The target is a hemerythrin HHE cation binding domain-containing protein.

Target sequence: MVTSPIQQPTAVLPSAAGDLRALGRAPATGPRWRERLLTDLDPVRRGFTEHVRVTEGAGGHYADLVRAAPRLDRGVRLLVGEHAAISAALAALQHAVHLPGVSAAEVRARTRDLLRALDRHRRLGAHLLWEAYQADLGGED

Starting minibinder sequence: MSEEEYRRFKREIGEAIRRLREVAEELSPESRRELRSILDKLERAAGDENVNLEFLAKALLSIAESKLSPERKARRARKLVNYLKRQGVKL

Here is the predicted structure of the unmutated complex.
């Protein structure tokens, strides 16, 4: 082991792209599907927790976006709202996967909804990052 | 992000970097070396699992497709690397 678990900020990605792809491919069927899904879910959950930690707060990346372009404040508030919703969905899904009475179909549907929410978050993040980057260029040309 | 979007962003990034490597050939030897180094870093960023590829593609295409002089394109590329570093990307 060369480094600790996630210590580095991301460029506003809610989770690493490979982790999201693995979760998207995880079957919610067959033997030990719960174990396999939890294995794929854990890195997404950890990555998102780190994403929230590095983006929110006065010294975080979202404050930098607003500092660069104050008009982005509403978009940043939307991103923060999505953080709360996605965090709750991750926790609920992780809990539900441990419950023997929760069907694979329900877990699969919740996983799909979670992945859509993460994708929307990425798209909004890309848009705001672009707007802040443009403001940082400051009429240089 | 769909597989189609992923492939499109990667293709756009690759094309933009290729065009900027051609821009480097129009620069002084010192500036050319600097831009090549910057473009190597941006290519690594495209392989980073934590980088928002949609943003990177848009930023690189904006520089490559601009009517800016080669020197100004090089400055924009350096600013993009510095911006990514501020966002936590290891470059």
């Amino acid at each position: 082991m060369v480094t600790s678990p996630i210590q580095q900020p991301t460029a506003v990605l809610p989770s690493a792209a490979g982790d999201l792809r693995a979760l998207g491919r995880a079957p919610a069927t067959g033997p030990r599907w719960r174990e396999r899904l939890l294995t794929d879910l854990d890195p997404v959950r950890r990555g998102f927790t780190e994403h929230v930690r590095v983006t929110e707060g006065a010294g975080g990346h979202y404050a930098d976006l607003v500092r660069a372009a104050p008009r982005l404040d509403r978009g940043v508030r939307l991103l923060v709202g999505e953080h709360a919703a996605i965090s709750a969905a991750l926790a609920a899904l992780q809990h539900a996967v441990h419950l023997p009475g929760v069907s694979a179909a329900e877990v699969r549907a919740r996983t799909r909804d979670l992945l859509r929410a993460l994708d929307r978050h990425r798209r909004l993040g890309a848009h705001l990052l672009w707007e802040a980057y443009q403001a940082d260029l400051g009429g240089e040309d | 992000m769909s597989e189609e979007e992923y492939r499109r962003f990667k293709r756009e990034i690759g094309e933009a970097i290729r065009r900027l490597r051609e821009v480097a050939e129009e620069l002084s030897p010192e500036s050319r070396r600097e831009l090549r180094s910057i473009l190597d870093k941006l290519e690594r960023a495209a392989g980073d699992e934590n980088v928002n590829l949609e943003f990177l593609a848009k930023a690189l295409l904006s520089i490559a497709e601009s009517k800016l002089s080669p020197e100004r394109k090089a400055r924009r590329a350096r600013k993009l690397v510095n911006y990514l570093k501020r966002q936590g990307v290891k470059l």

All structures and binding outcomes here come from computation, and none is measured.

Q: Does the double swap K58->F/R86->Q in the starting binder tend to improve or spoil binding?

A: It is predicted to spoil it badly. K58, on binder helix 3, originally lies against target W130, while R86, on helix 4, forms a salt bridge with target D136. The variant has no reliable placement, and either swap could be responsible. The starting design stays.

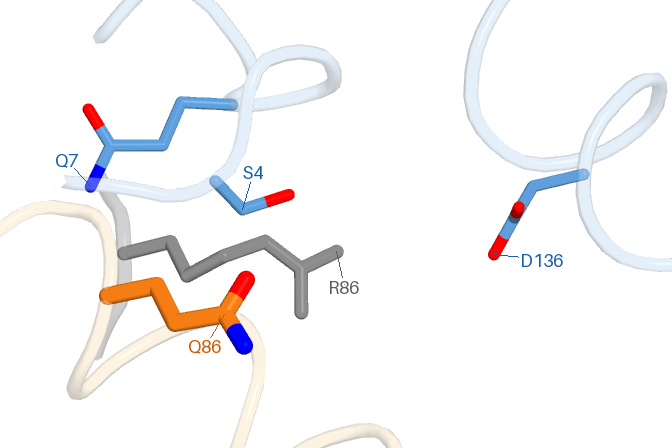
R86->Q near target S4, Q7 and D136, with the old side chain gray, the new one orange and target residues blue. Throughout, dashed lines are the polar contacts of just the one model drawn; the description keeps to bonds found in a majority of the models.

Q: What happens to binding in the F55->L variant?

A: Predicted binding falls sharply, and no convincing complex emerges. From helix 3, F55 nestles among target A126, L129, W130 and Y133. Leucine is hydrophobic too, but probably lacks the broad, flat surface to cover this patch. F55 stays.

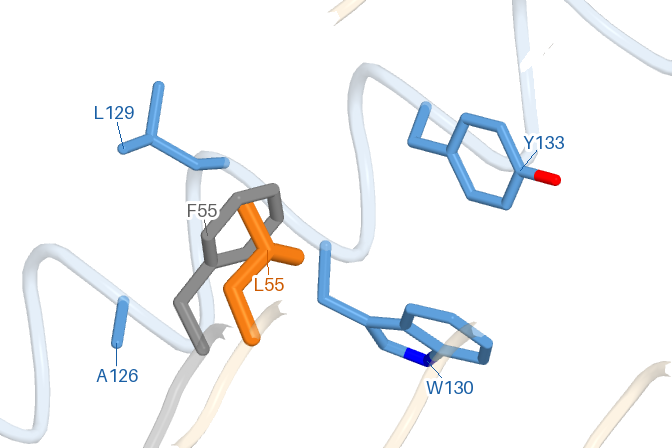
F55->L with target A126, L129, W130 and Y133.

Q: True or false: E54->K/K90->R would boost the binder's affinity.

A: False; predicted affinity drops steeply, leaving the binder's position uncertain. E54, on helix 3, pairs with target R122 and touches A126, whereas loop residue K90 has no lasting contact. A positive charge facing R122 is the likelier culprit, though this step cannot separate the swaps. Both are dropped.

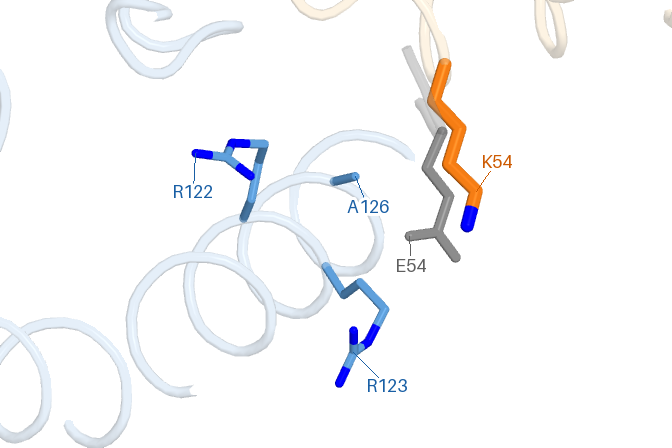
E54->K with target R122, R123 and A126.

Q: Does N50->K improve recognition of the target?

A: No; predicted recognition is about the same. Loop residue N50 only grazes target T10, A11, L13 and A16. Lysine rests against V12 and A16 and makes a backbone-to-backbone hydrogen bond with L13, but these added contacts bring no clear gain. N50 stays.

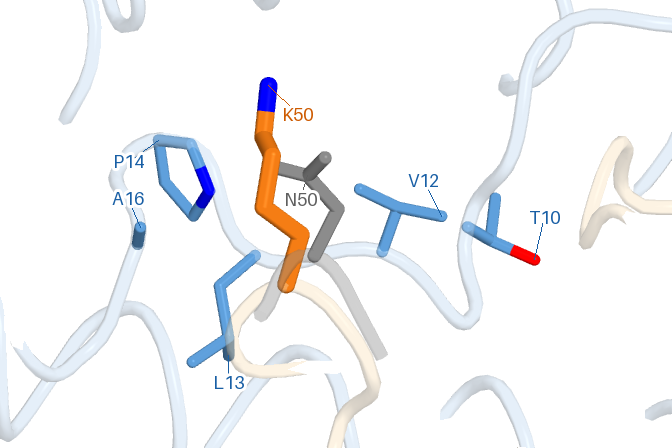
N50->K with target T10, V12, L13, P14 and A16.

Q: Is K79->L/V89->F likely to help or harm binding?

A: It is predicted to do great harm, with no dependable binding arrangement. K79, on helix 4, leans on target L137 and forms a salt bridge with E140, which leucine cannot do. Loop residue V89 just brushes target P9, and phenylalanine may be too bulky there. Either could matter, and neither is kept.

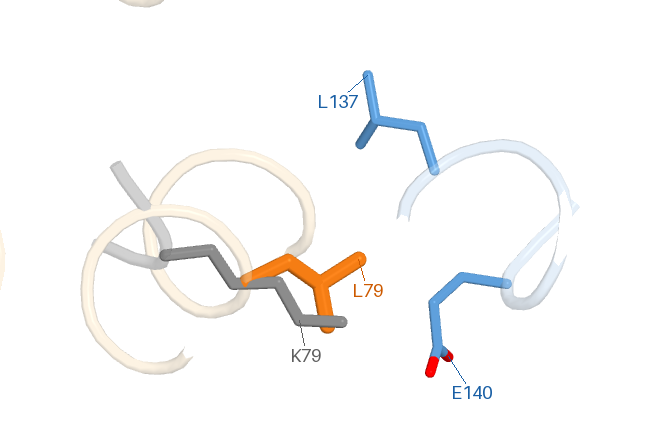
K79->L with target L137 and E140.

Q: How does binding respond to R76->E?

A: It is expected to weaken greatly, and the complex becomes uncertain. R76, on helix 4, contacts target L137 and pairs with D141. Glutamate would replace that attraction with repulsion from an acidic stretch of the target. R76 stays.

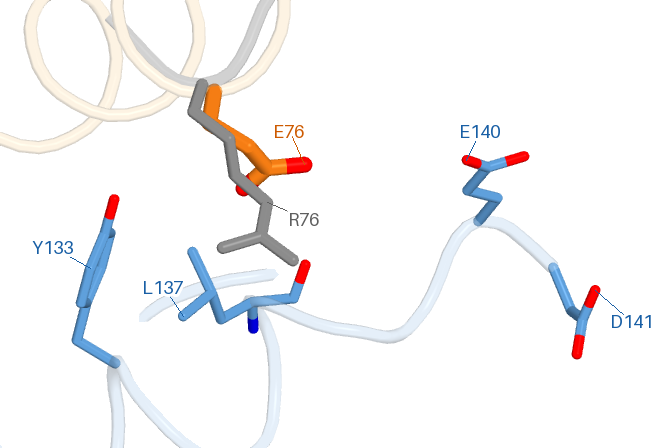
R76->E with target Y133, L137, E140 and D141.

Q: True or false: E5->I/R76->E would raise affinity.

A: False; computed affinity is far lower. On helix 1, isoleucine removes E5's like-charge encounter with target D119 but finds no stable contact. E76 now sits near target D141, negative against negative, where arginine made a salt bridge. This supports the repulsion suggested by the previous step. Both swaps are discarded.

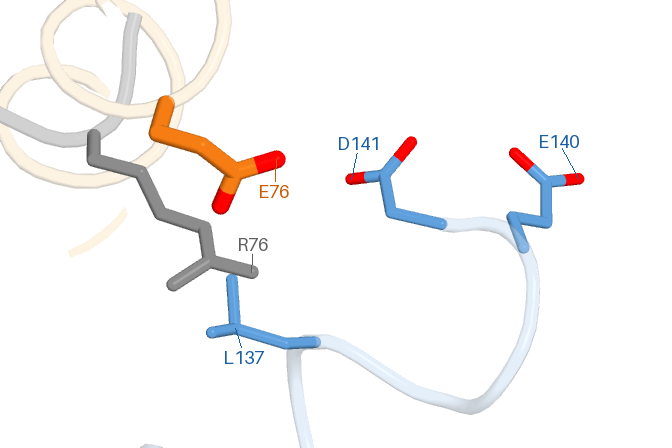
R76->E with target L137, E140 and D141.

Q: Does E49->D give better recognition?

A: No; modelled recognition hardly moves. Like glutamate, the shorter aspartate in this loop hydrogen-bonds to the backbone of target A17 and G18 and pairs with R21. It also settles against A16 and A17. Either acid seems to serve, and E49 stays.

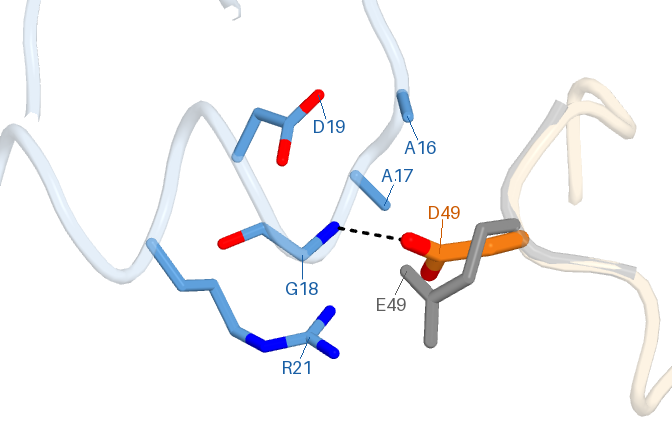
E49->D with target A16, A17, G18, D19 and R21.

Q: Would I63->K/L80->H tend to strengthen or weaken binding?

A: It is predicted to weaken it severely, with no trustworthy placement. I63, on helix 3, skims target Y133, and L80, on helix 4, presses against it. More polar side chains may suit that ring poorly or disturb the binder's own packing. The individual effects are unknown, and neither swap is kept.

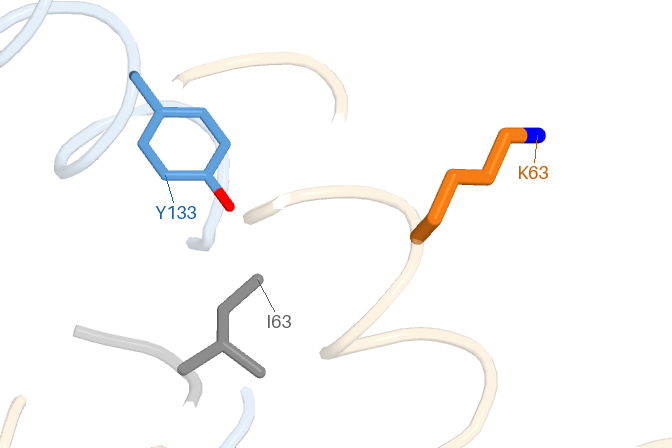
I63->K with target Y133, the variant overlaid on the earlier design's pose.

Q: What becomes of binding with R75->K/Y83->M?

A: Predicted binding rises greatly. On helix 4, K75 gives up arginine's salt bridge with target E140 and only grazes D141. Nearby, M83 retains tyrosine's contact with target L129 and Y133 but loses its hydrogen bond to the L129 backbone.

Elsewhere, binder N50, N52 and E54 gain contact with target P9, L129 and R123, respectively. A slimmer, flexible residue at 83 may let the surfaces fit better, but neither swap can be credited alone. This variant becomes the best design so far.

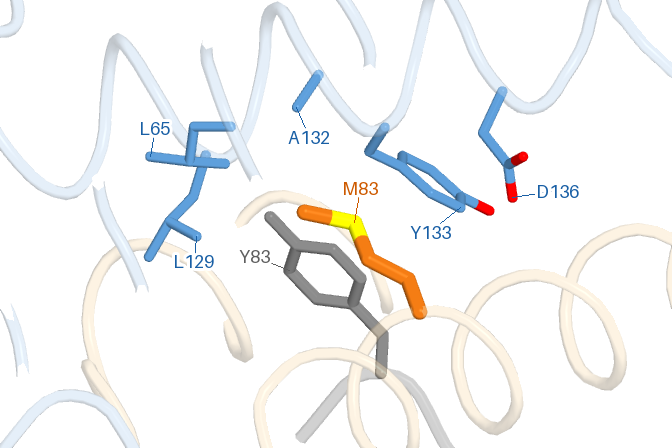
Y83->M with target L65, L129, A132, Y133 and D136.

Q: True or false: adding K58->A would increase affinity.

A: False; predicted affinity plunges, and the binder has no clear placement. Lysine's long hydrocarbon stem can cover part of target W130, and alanine is probably too short to do so. K58 stays.

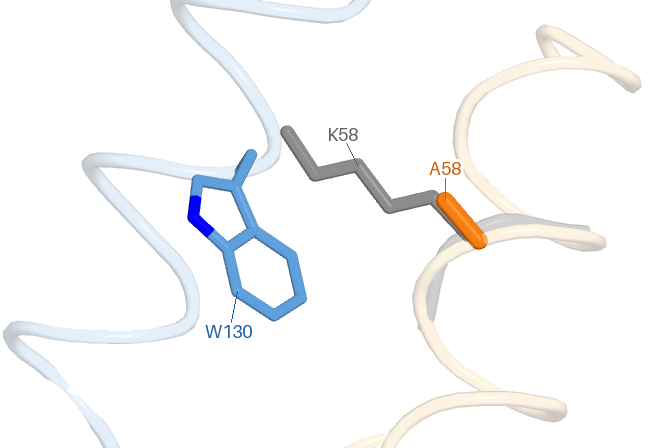
K58->A with target W130, the variant overlaid on the earlier design's pose.

Q: Does N50->Y/M83->Y confer better recognition?

A: No; predicted recognition worsens. Position 50 trades contact with target P9 for A16. Y83 regains its hydrogen bond to the target L129 backbone and lies against A132 and Y133. However, binder E54 loses contact with target R123, and binder R76 loses a backbone hydrogen bond with target Y133. Bulk at 83 may hinder the fit, though Y50 could also contribute. Neither swap is kept.

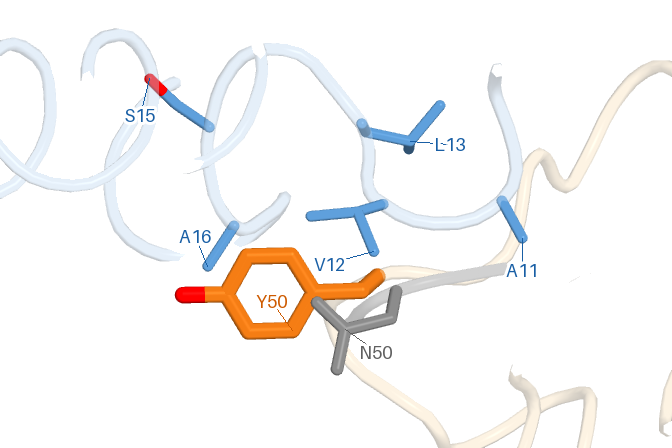
N50->Y with target A11, V12, L13, S15 and A16, the old binder overlaid on the new pose.

Q: Should K79->R/L80->N be expected to improve or spoil binding?

A: The prediction is a heavy loss, with no credible complex. In the best design so far, K79 rests on target L137 and L80 on Y133. Arginine preserves the charge, whereas asparagine removes a hydrophobic surface. That makes N80 the stronger suspect, although it is not tested alone. Both are dropped.

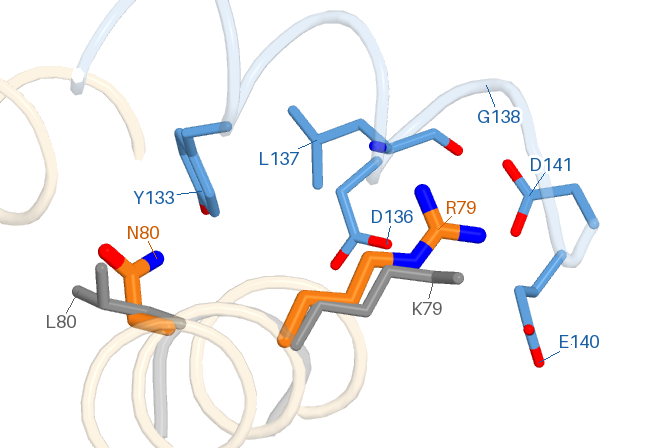
K79->R/L80->N with target Y133, D136, L137 and E140, the variant overlaid on the earlier design's pose.

Q: What happens to binding with F55->L/S62->N?

A: Modelled binding falls a long way, and the binder sits differently. Of the target residues that F55 covers, L55 touches only W130. Farther along helix 3, N62 loses serine's contact with that same tryptophan. The earlier F55->L result suggests that leucine could suffice to explain the loss, leaving asparagine's share unclear. Neither is kept.

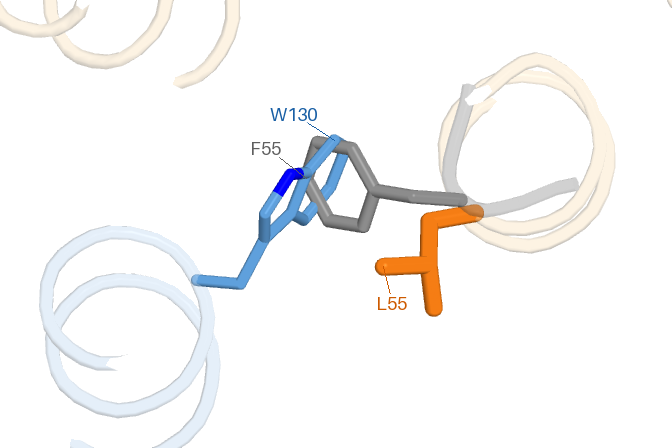
F55->L with target W130, the old binder overlaid on the new pose.

Q: True or false: M83->T would boost affinity.

A: True; predicted affinity goes up, even though threonine only brushes target L129 and Y133, where methionine lies snugly. Binder Q87 gains a backbone hydrogen bond with target H61 and contact with L65. Binder N52 exchanges target L129 for L13, while binder N50 and E54 lose target P9 and R123. The smaller side chain may allow the end of helix 4 to settle closer. T83 joins K75 in the best design so far.

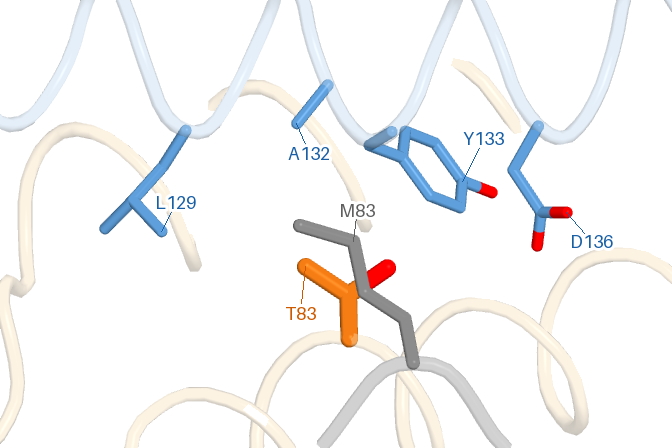
M83->T with target L129, A132, Y133 and D136.

Q: With T83 in place, does F55->L improve recognition?

A: No; predicted recognition is much poorer. L55 still touches target A126, L129 and W130 but no longer reaches Y133. Binder A59 gains contact with target W130, and binder N52 loses L13. Leucine again seems unable to span the patch as the ring does, so F55 stays.

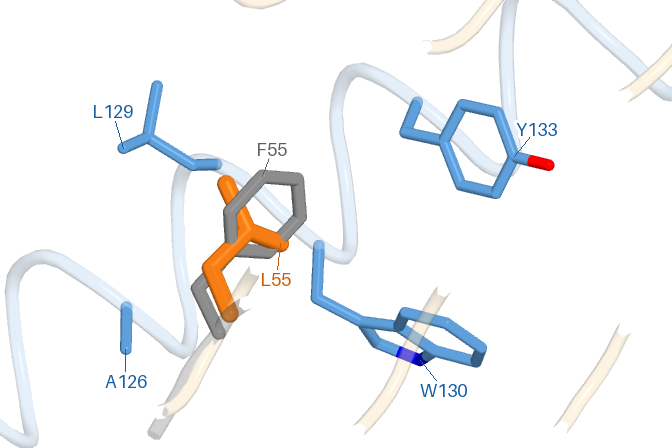
F55->L with target A126, L129, W130 and Y133.

The best design overall carries R75->K/Y83->T. It is predicted to bind far better than the start, with a confidently modelled interface.

Final sequence: MSEEEYRRFKREIGEAIRRLREVAEELSPESRRELRSILDKLERAAGDENVNLEFLAKALLSIAESKLSPERKAKRARKLVNTLKRQGVKL

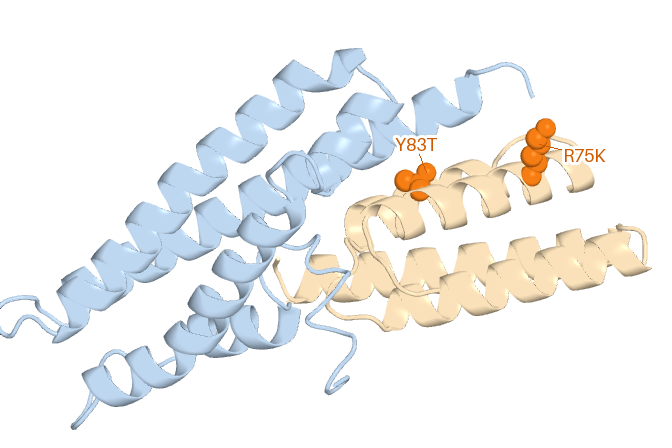
The final complex, with the target pale blue, the binder pale orange and side chains that differ from the start as orange spheres.

For this target, the predictions favor a binder that covers the hydrophobic patch of A126, L129, W130 and Y133. The clearest needs are phenylalanine at binder position 55 and lysine's long side chain at 58, against target W130. Leucine at 80, against target Y133, also looks worth keeping, though it is only changed alongside other residues.

Around that patch, the predictions favor arginine at binder 76, near target L137 and D141, and less certainly glutamate at 54, facing target R122. At 83, small threonine does best, apparently letting binder Q87 reach target H61 and L65. Lysine at 75 accompanies a gain but is never isolated, and loop positions 49 and 50 tolerate aspartate and lysine, respectively. The changes to avoid are shrinking 55 or 58, putting an acid at 76 and, more tentatively, making 80 polar, 54 positive or 83 bulky.